The starting design was a 69-residue minibinder modelled against a PaaI-like acyl-coenzyme A thioesterase from Solirubrobacter.

Target sequence: MRIEDHIVVPLDQTFDARYGLEYLEPTRARVTVTPAVLGADGTVQSGVYAAMAESIASTGTAVEVLPNGFIASGLNNSTHVVGAVREGALEAVATCRARGETEWLWDVEIGPPGGPVSAIATVAIAVRPKRV

Starting binder: MRRYLRAELYDKNDELLDTMNISTTSPDVEEKAKFIIELAKGLQYYLGYVKKIKVYYRDEDGEWKEIKV

Folding the sequences together gives this model.
Amino acid sequence: MRIEDHIVVPLDQTFDARYGLEYLEPTRARVTVTPAVLGADGTVQSGVYAAMAESIASTGTAVEVLPNGFIASGLNNSTHVVGAVREGALEAVATCRARGETEWLWDVEIGPPGGPVSAIATVAIAVRPKRV
Amino acid sequence: MRRYLRAELYDKNDELLDTMNISTTSPDVEEKAKFIIELAKGLQYYLGYVKKIKVYYRDEDGEWKEIKV
Repeated sequence: MRIEDHIVVPLDQTFDARYGLEYLEPTRARVTVTPAVLGADGTVQSGVYAAMAESIASTGTAVEVLPNGFIASGLNNSTHVVGAVREGALEAVATCRARGETEWLWDVEIGPPGGPVSAIATVAIAVRPKRV
Repeated sequence: MRRYLRAELYDKNDELLDTMNISTTSPDVEEKAKFIIELAKGLQYYLGYVKKIKVYYRDEDGEWKEIKV
């Protein structure tokens, strides 16, 4: 299943493209730290972590449920920033903890590759039958 | 001190679609709210059915205060 089949906007024009999200796998993605993602204090904006977590949890769910006639959409995202990052890159990895009938739960860890975790998130993704 | 922000995403029928919560130790609540507002607007465009966004921060008394978007 290609992600583009679920999306109504070209991927290079999405919000994920605006902060530079690069998928390595459906549940693993990277952002290069540039001035565009930094806040006034010189650290990565907290929202970048939440965006990464939402995207990879949604994508990880979608690739499994779309072939079976279901769609995935965000339901709840709780992201806790626990470390400052000023340069380099961020890598986010999602692990699915529960696949319920109507809701999937993901844990996401985000941080510099090989470095300490800078944010942790729990993301709930709704799973619903495709209307068509 | 840990700061808390929340965005609520609604459809055209005012039904809650998604809730996004961020906690951070960065002190600049206004800047963090700016980014979560932009994230929520991006999701509105991406999903095609988000029509309204409400953003809040939790003040020092534990009360949620809406930030106008």

The binder's second strand lay alongside a target strand, with T19, N21 and S23 forming backbone hydrogen bonds to target L75, N77, T79 and V81. Its helix set F35 and L39 against a largely nonpolar patch that included target F15, V48, A50 and A51.

All structures and outcomes here were predicted by computer, and binding was never measured. Each trial edited the best design so far, the incumbent, and was compared with it.

## Trial 1: R2L

R2L ranked far worse and was discarded. The loop arginine had hydrogen bonded to the backbone of target V81, which a leucine side chain cannot do. That bond may have secured one end of the strand pairing, but the variant could not be placed reliably, so its contacts were unknown.

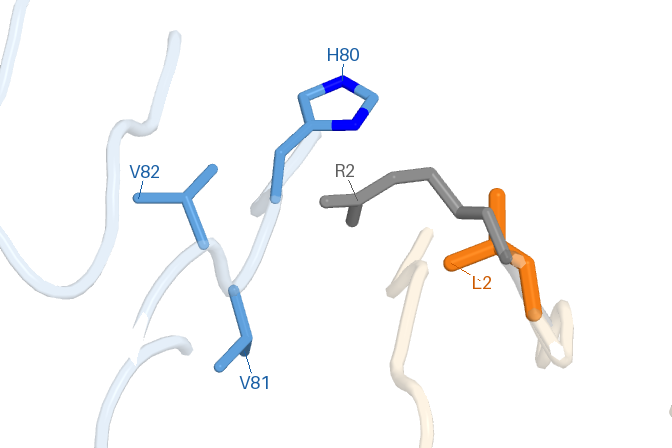
R2L beside target H80, V81 and V82, with the old side chain gray, the new one orange and target residues blue. In every panel, a dashed line is a polar contact in that particular model; a bond that most other predictions lack is treated as absent in the text.

## Trial 2: N21Q+E31T+Y45L

N21Q+E31T+Y45L was predicted to be tolerated, leaving the incumbent in place. Q21 kept the strand pairing but lost the side-chain bond to the backbone of target N77. T31 only grazed target G39, A40 and Q45, and L45 no longer reached target V9. The lost contacts appeared dispensable.

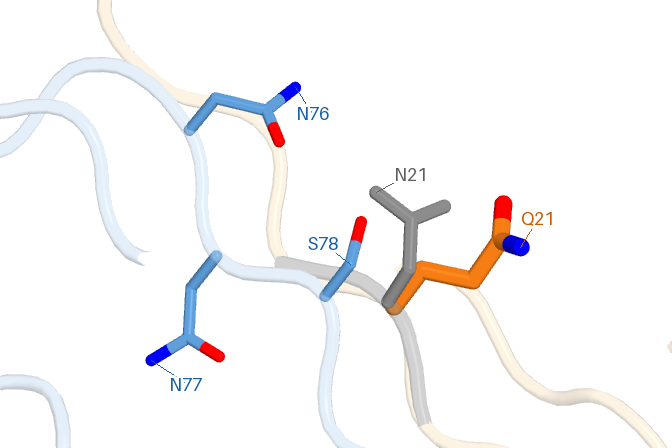
N21Q with target N76, N77 and S78.

## Trial 3: E31I

The predicted effect of E31I was neutral, and it was not kept. From the helix, glutamate had rested against target G39 and A40 and accepted a hydrogen bond from the latter's backbone. Isoleucine made no lasting contact, again suggesting that this link contributed little.

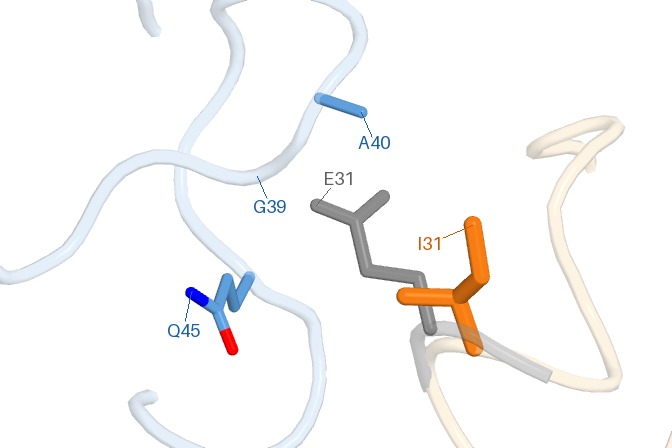
E31I near target G39, A40 and Q45.

## Trial 4: I22N

I22N was predicted to be severely damaging and was dropped. The strand isoleucine had nestled against target helix residues S46 and A50. Polar asparagine probably suited this site poorly, since burying an amide without hydrogen-bond partners is costly, although no dependable arrangement of the complex emerged to show this.

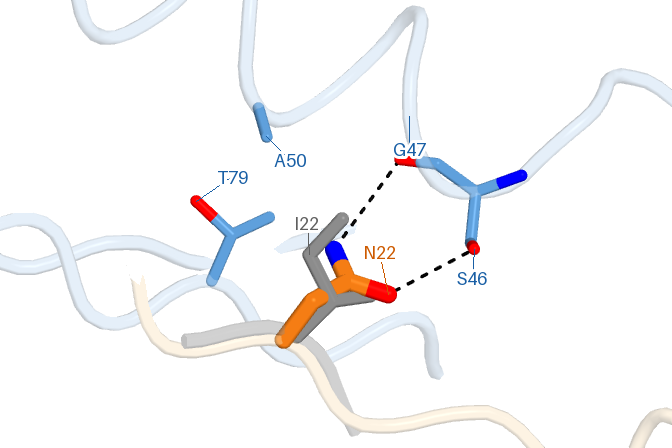
I22N with target S46, G47, A50 and T79.

## Trial 5: Y49H

Y49H ranked level with the incumbent, which stayed. Tyrosine, on the binder's fourth strand, had only brushed target S73, and histidine found no steady partner. There was apparently little to lose.

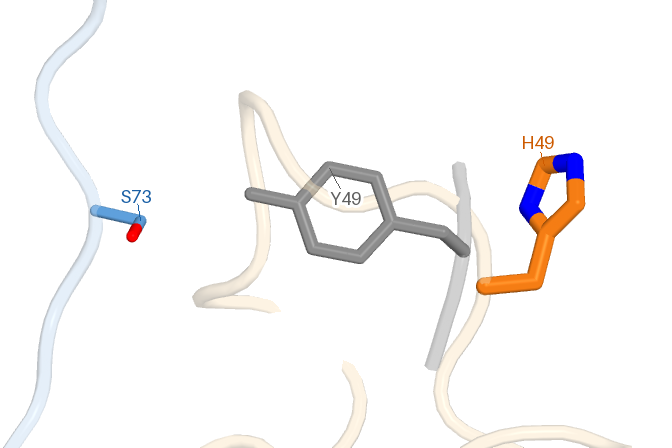
Y49H beside target S73.

## Trial 6: Y49S

Y49S was also predicted to be tolerated and was not adopted. Serine gave up both the ring and the glancing contact with target S73, implying that this peripheral position did not need an aromatic side chain.

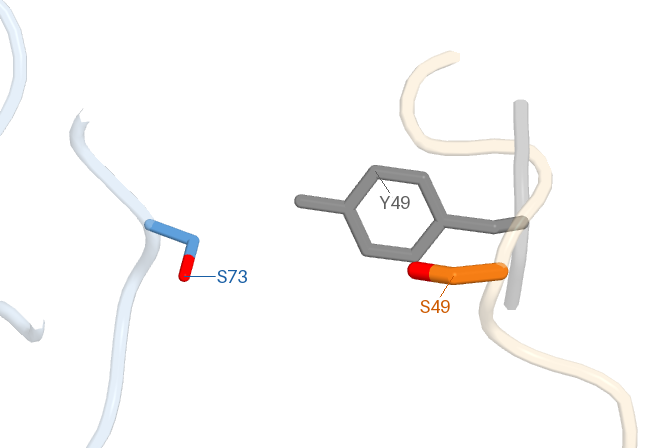
Y49S beside target S73.

## Trial 7: A40Y

A40Y ranked better and became the incumbent. Neither residue at this binder helix position touched the target consistently, so direct contacts did not explain the gain. Elsewhere, binder L43 met target F15, while I22 and T24 eased away from target S46 and E38 lost its salt bridge to target R18. The larger side chain may have altered how the helix sat.

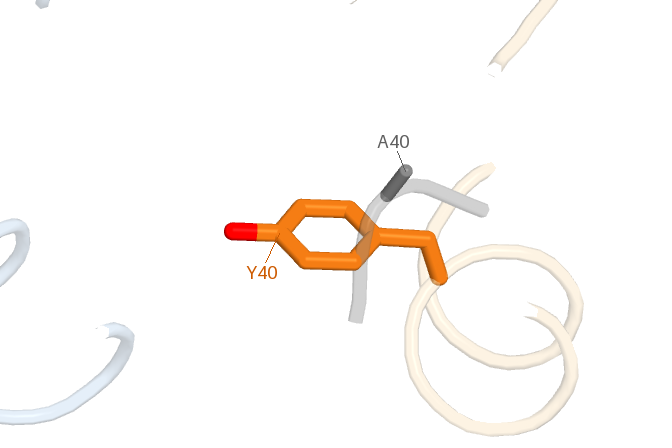
A40Y, with no target residue close enough to be drawn.

## Trial 8: S23N

S23N left the ranking essentially unchanged and was not carried forward. Asparagine preserved the backbone pairing with target T79 and V81 and the hydrogen bond to target H80, while also leaning against that histidine. Binder T24 lost its bond to target S46. One small polar residue seemed able to replace another.

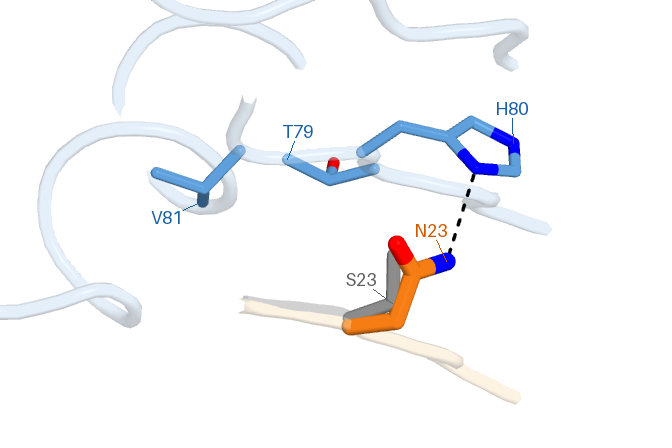
S23N with target T79, H80 and V81.

## Trial 9: L47D

The predicted effect of L47D was positive, and it joined A40Y in the incumbent. This loop position had no persistent target contact before or after, but the backbones of binder E38 and L39 gained hydrogen bonds to target R18. The benefit was presumably indirect, perhaps because aspartate suits a solvated loop better than leucine does.

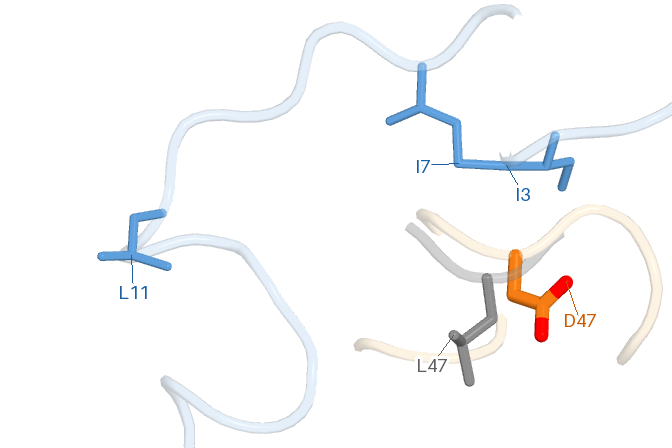
L47D with target I3, I7 and L11.

## Trial 10: L39P

L39P had a strongly negative predicted effect and was rejected. Leucine had lain against target F15, R18 and Y19, with its backbone bonded to the arginine, whereas proline retained only the phenylalanine contact. The binder shifted, and despite new contacts along the target's strands, Y40 lost a contact it had by then formed with target F15. Proline, lacking an amide hydrogen, probably distorted the helix.

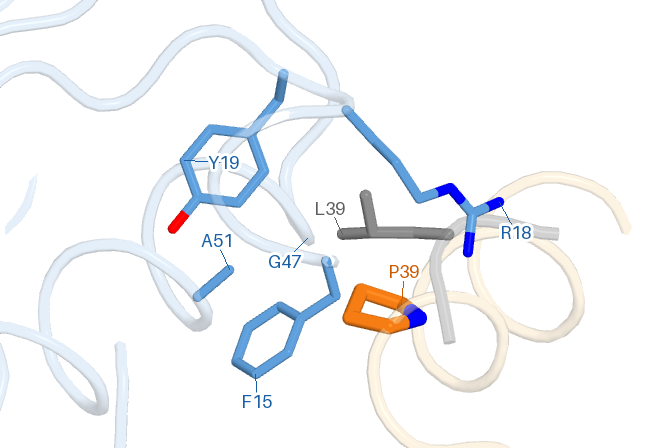
L39P among target F15, R18, Y19, G47 and A51.

## Trial 11: F35S+D47N

F35S+D47N ranked far worse, so the incumbent stood. F35 had covered target Q45 and V48; serine left the valine, though it hydrogen bonded to the backbone of target G47. Binder N47, like the aspartate, had no steady partner, and the backbone bonds to target R18 disappeared. Loss of the aromatic surface was a plausible cause, but neither edit was tested alone.

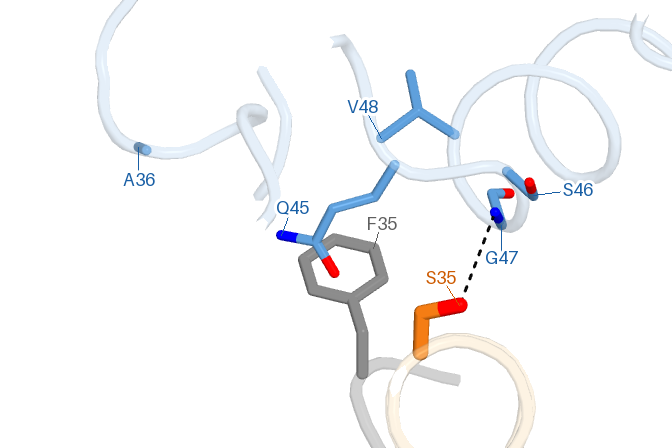
F35S with target A36, Q45, S46, G47 and V48.

## Trial 12: M20V+E31Y+Y40F

M20V+E31Y+Y40F was predicted to be advantageous, and all three edits entered the incumbent. Valine, a good strand former, maintained the contact with target N77. Y31 traded the hydrogen bond to target A40 for contact with target Q45. F40 reached target A50 and A51 as well as F15, a nonpolar surface that may favor a ring without a hydroxyl. The individual contributions could not be separated.

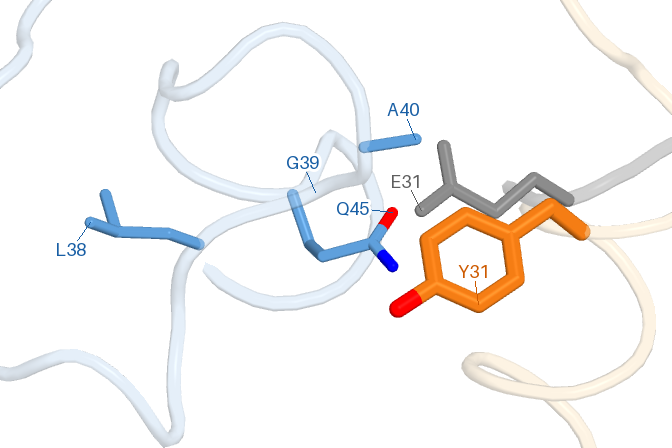
E31Y near target L38, G39, A40 and Q45.

## Trial 13: V20Q+L39V

For V20Q+L39V, the predicted effect was sharply negative, and neither edit was kept. Q20 added a hydrogen bond to target N77. V39 touched target F15 and A51 but lost leucine's contacts with target R18, Y19 and G47, and the binder moved, taking F40 off target F15. Valine's shorter reach and lower helix propensity may have been responsible, though the glutamine could have contributed.

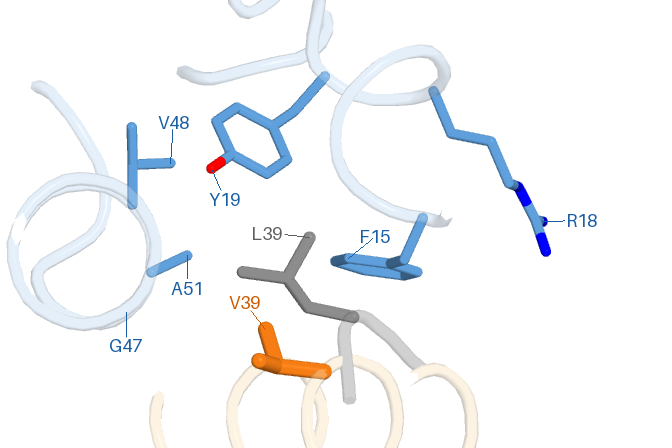
L39V among target F15, R18, Y19, G47, V48 and A51.

## Trial 14: S23Y

S23Y ranked worse and was set aside. The strand pairing survived, but tyrosine lay against target H80 without hydrogen bonding to it. Binder S26 and Q44 also lost their bonds to target D41 and D12, respectively. Since serine and asparagine both bonded to the histidine and ranked alike, a short polar side chain appeared preferable.

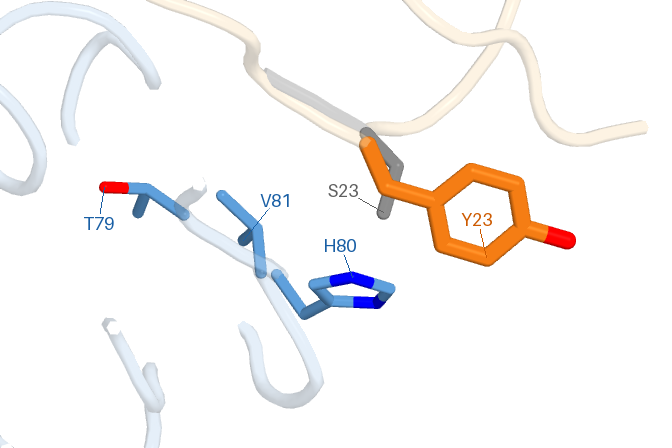
S23Y with target T79, H80 and V81.

## Trial 15: Y31E+K32M

Y31E+K32M had a positive predicted effect and became the incumbent. Glutamate restored the bond to the backbone of target A40, while methionine settled against target S46, which lysine had only skimmed. Binder L39, F40 and Y46 gained contacts with target R18, E54 and R128, respectively, although some other contacts lapsed. The earlier tolerance at position 31 pointed toward the uncharged methionine, but no variant isolated it.

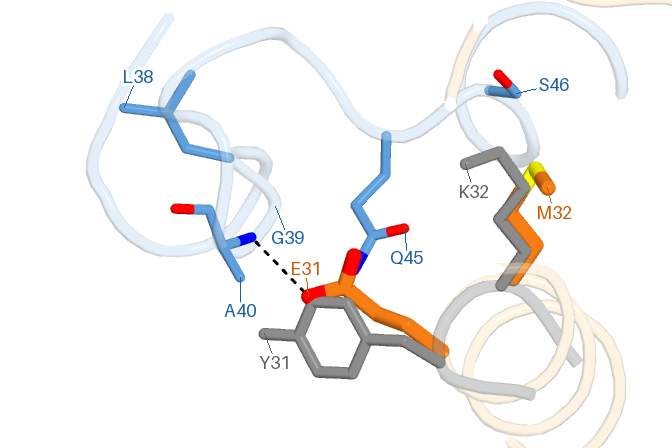
Y31E+K32M with target L38, G39, A40, Q45 and S46.

## Trial 16: T19Q+E31S+G42V

T19Q+E31S+G42V was predicted to be damaging and was not retained. Q19 preserved the pairing with target L75 and N77, S31 lost the bond to target A40, and V42 newly touched target F15. The binder changed position, separating I22 from target S46, and F40 and Y45 from target E54. Added bulk in place of glycine may have forced the move, but the cause remained unresolved.

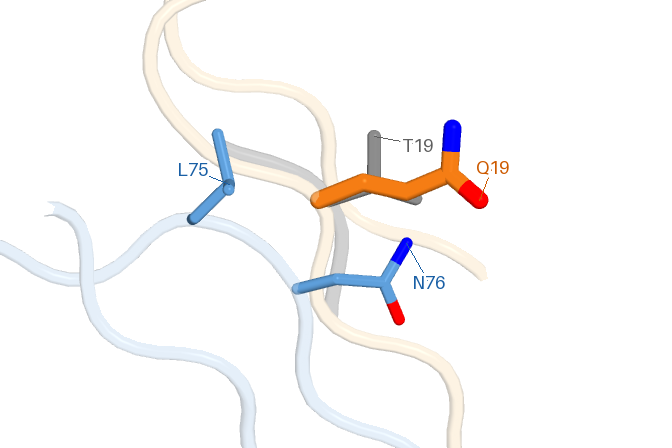
T19Q beside target L75 and N76.

## The final design and the target's preferences

The best design came from trial 15. It carried M20V+K32M+A40F+L47D and ranked far better than the start.

Final binder: MRRYLRAELYDKNDELLDTVNISTTSPDVEEMAKFIIELFKGLQYYDGYVKKIKVYYRDEDGEWKEIKV

In its confidently predicted interface, D47 formed a salt bridge with target R131, a contact not seen when that edit was made. Neighboring Y46 rested against target I71, R128 and R131.

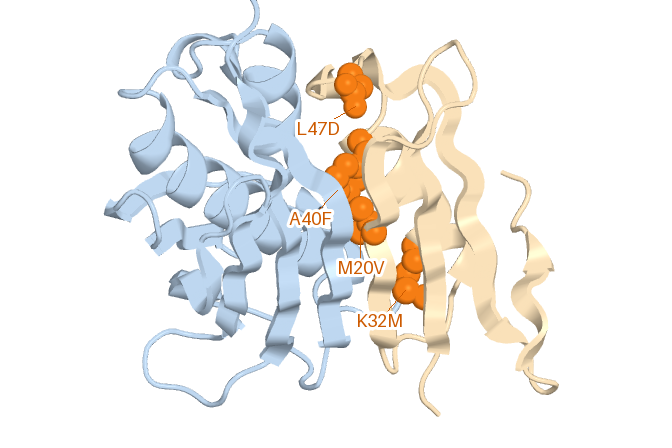
The final complex, with the target pale blue, the binder pale orange and side chains that differ from the start as orange spheres.

The predictions favored a binder that paired residues 19 to 23 with the target strand from L75 to V81, supported by arginine at 2, a nonpolar side chain at 22 and a small hydrogen-bonding one at 23. On the helix, they favored large hydrophobic residues: F35 over target V48, and L39 and F40 around target F15. Aspartate was preferred to leucine at binder position 47, whereas V20, M32 and F40 earned their places only alongside other edits. Binder positions 31 and 49 were permissive.

The changes to avoid, by these predictions, were leucine at 2, asparagine at 22, a bulky ring at 23 and proline at 39. Combinations that shrank F35 or L39, or enlarged G42, were also disfavored.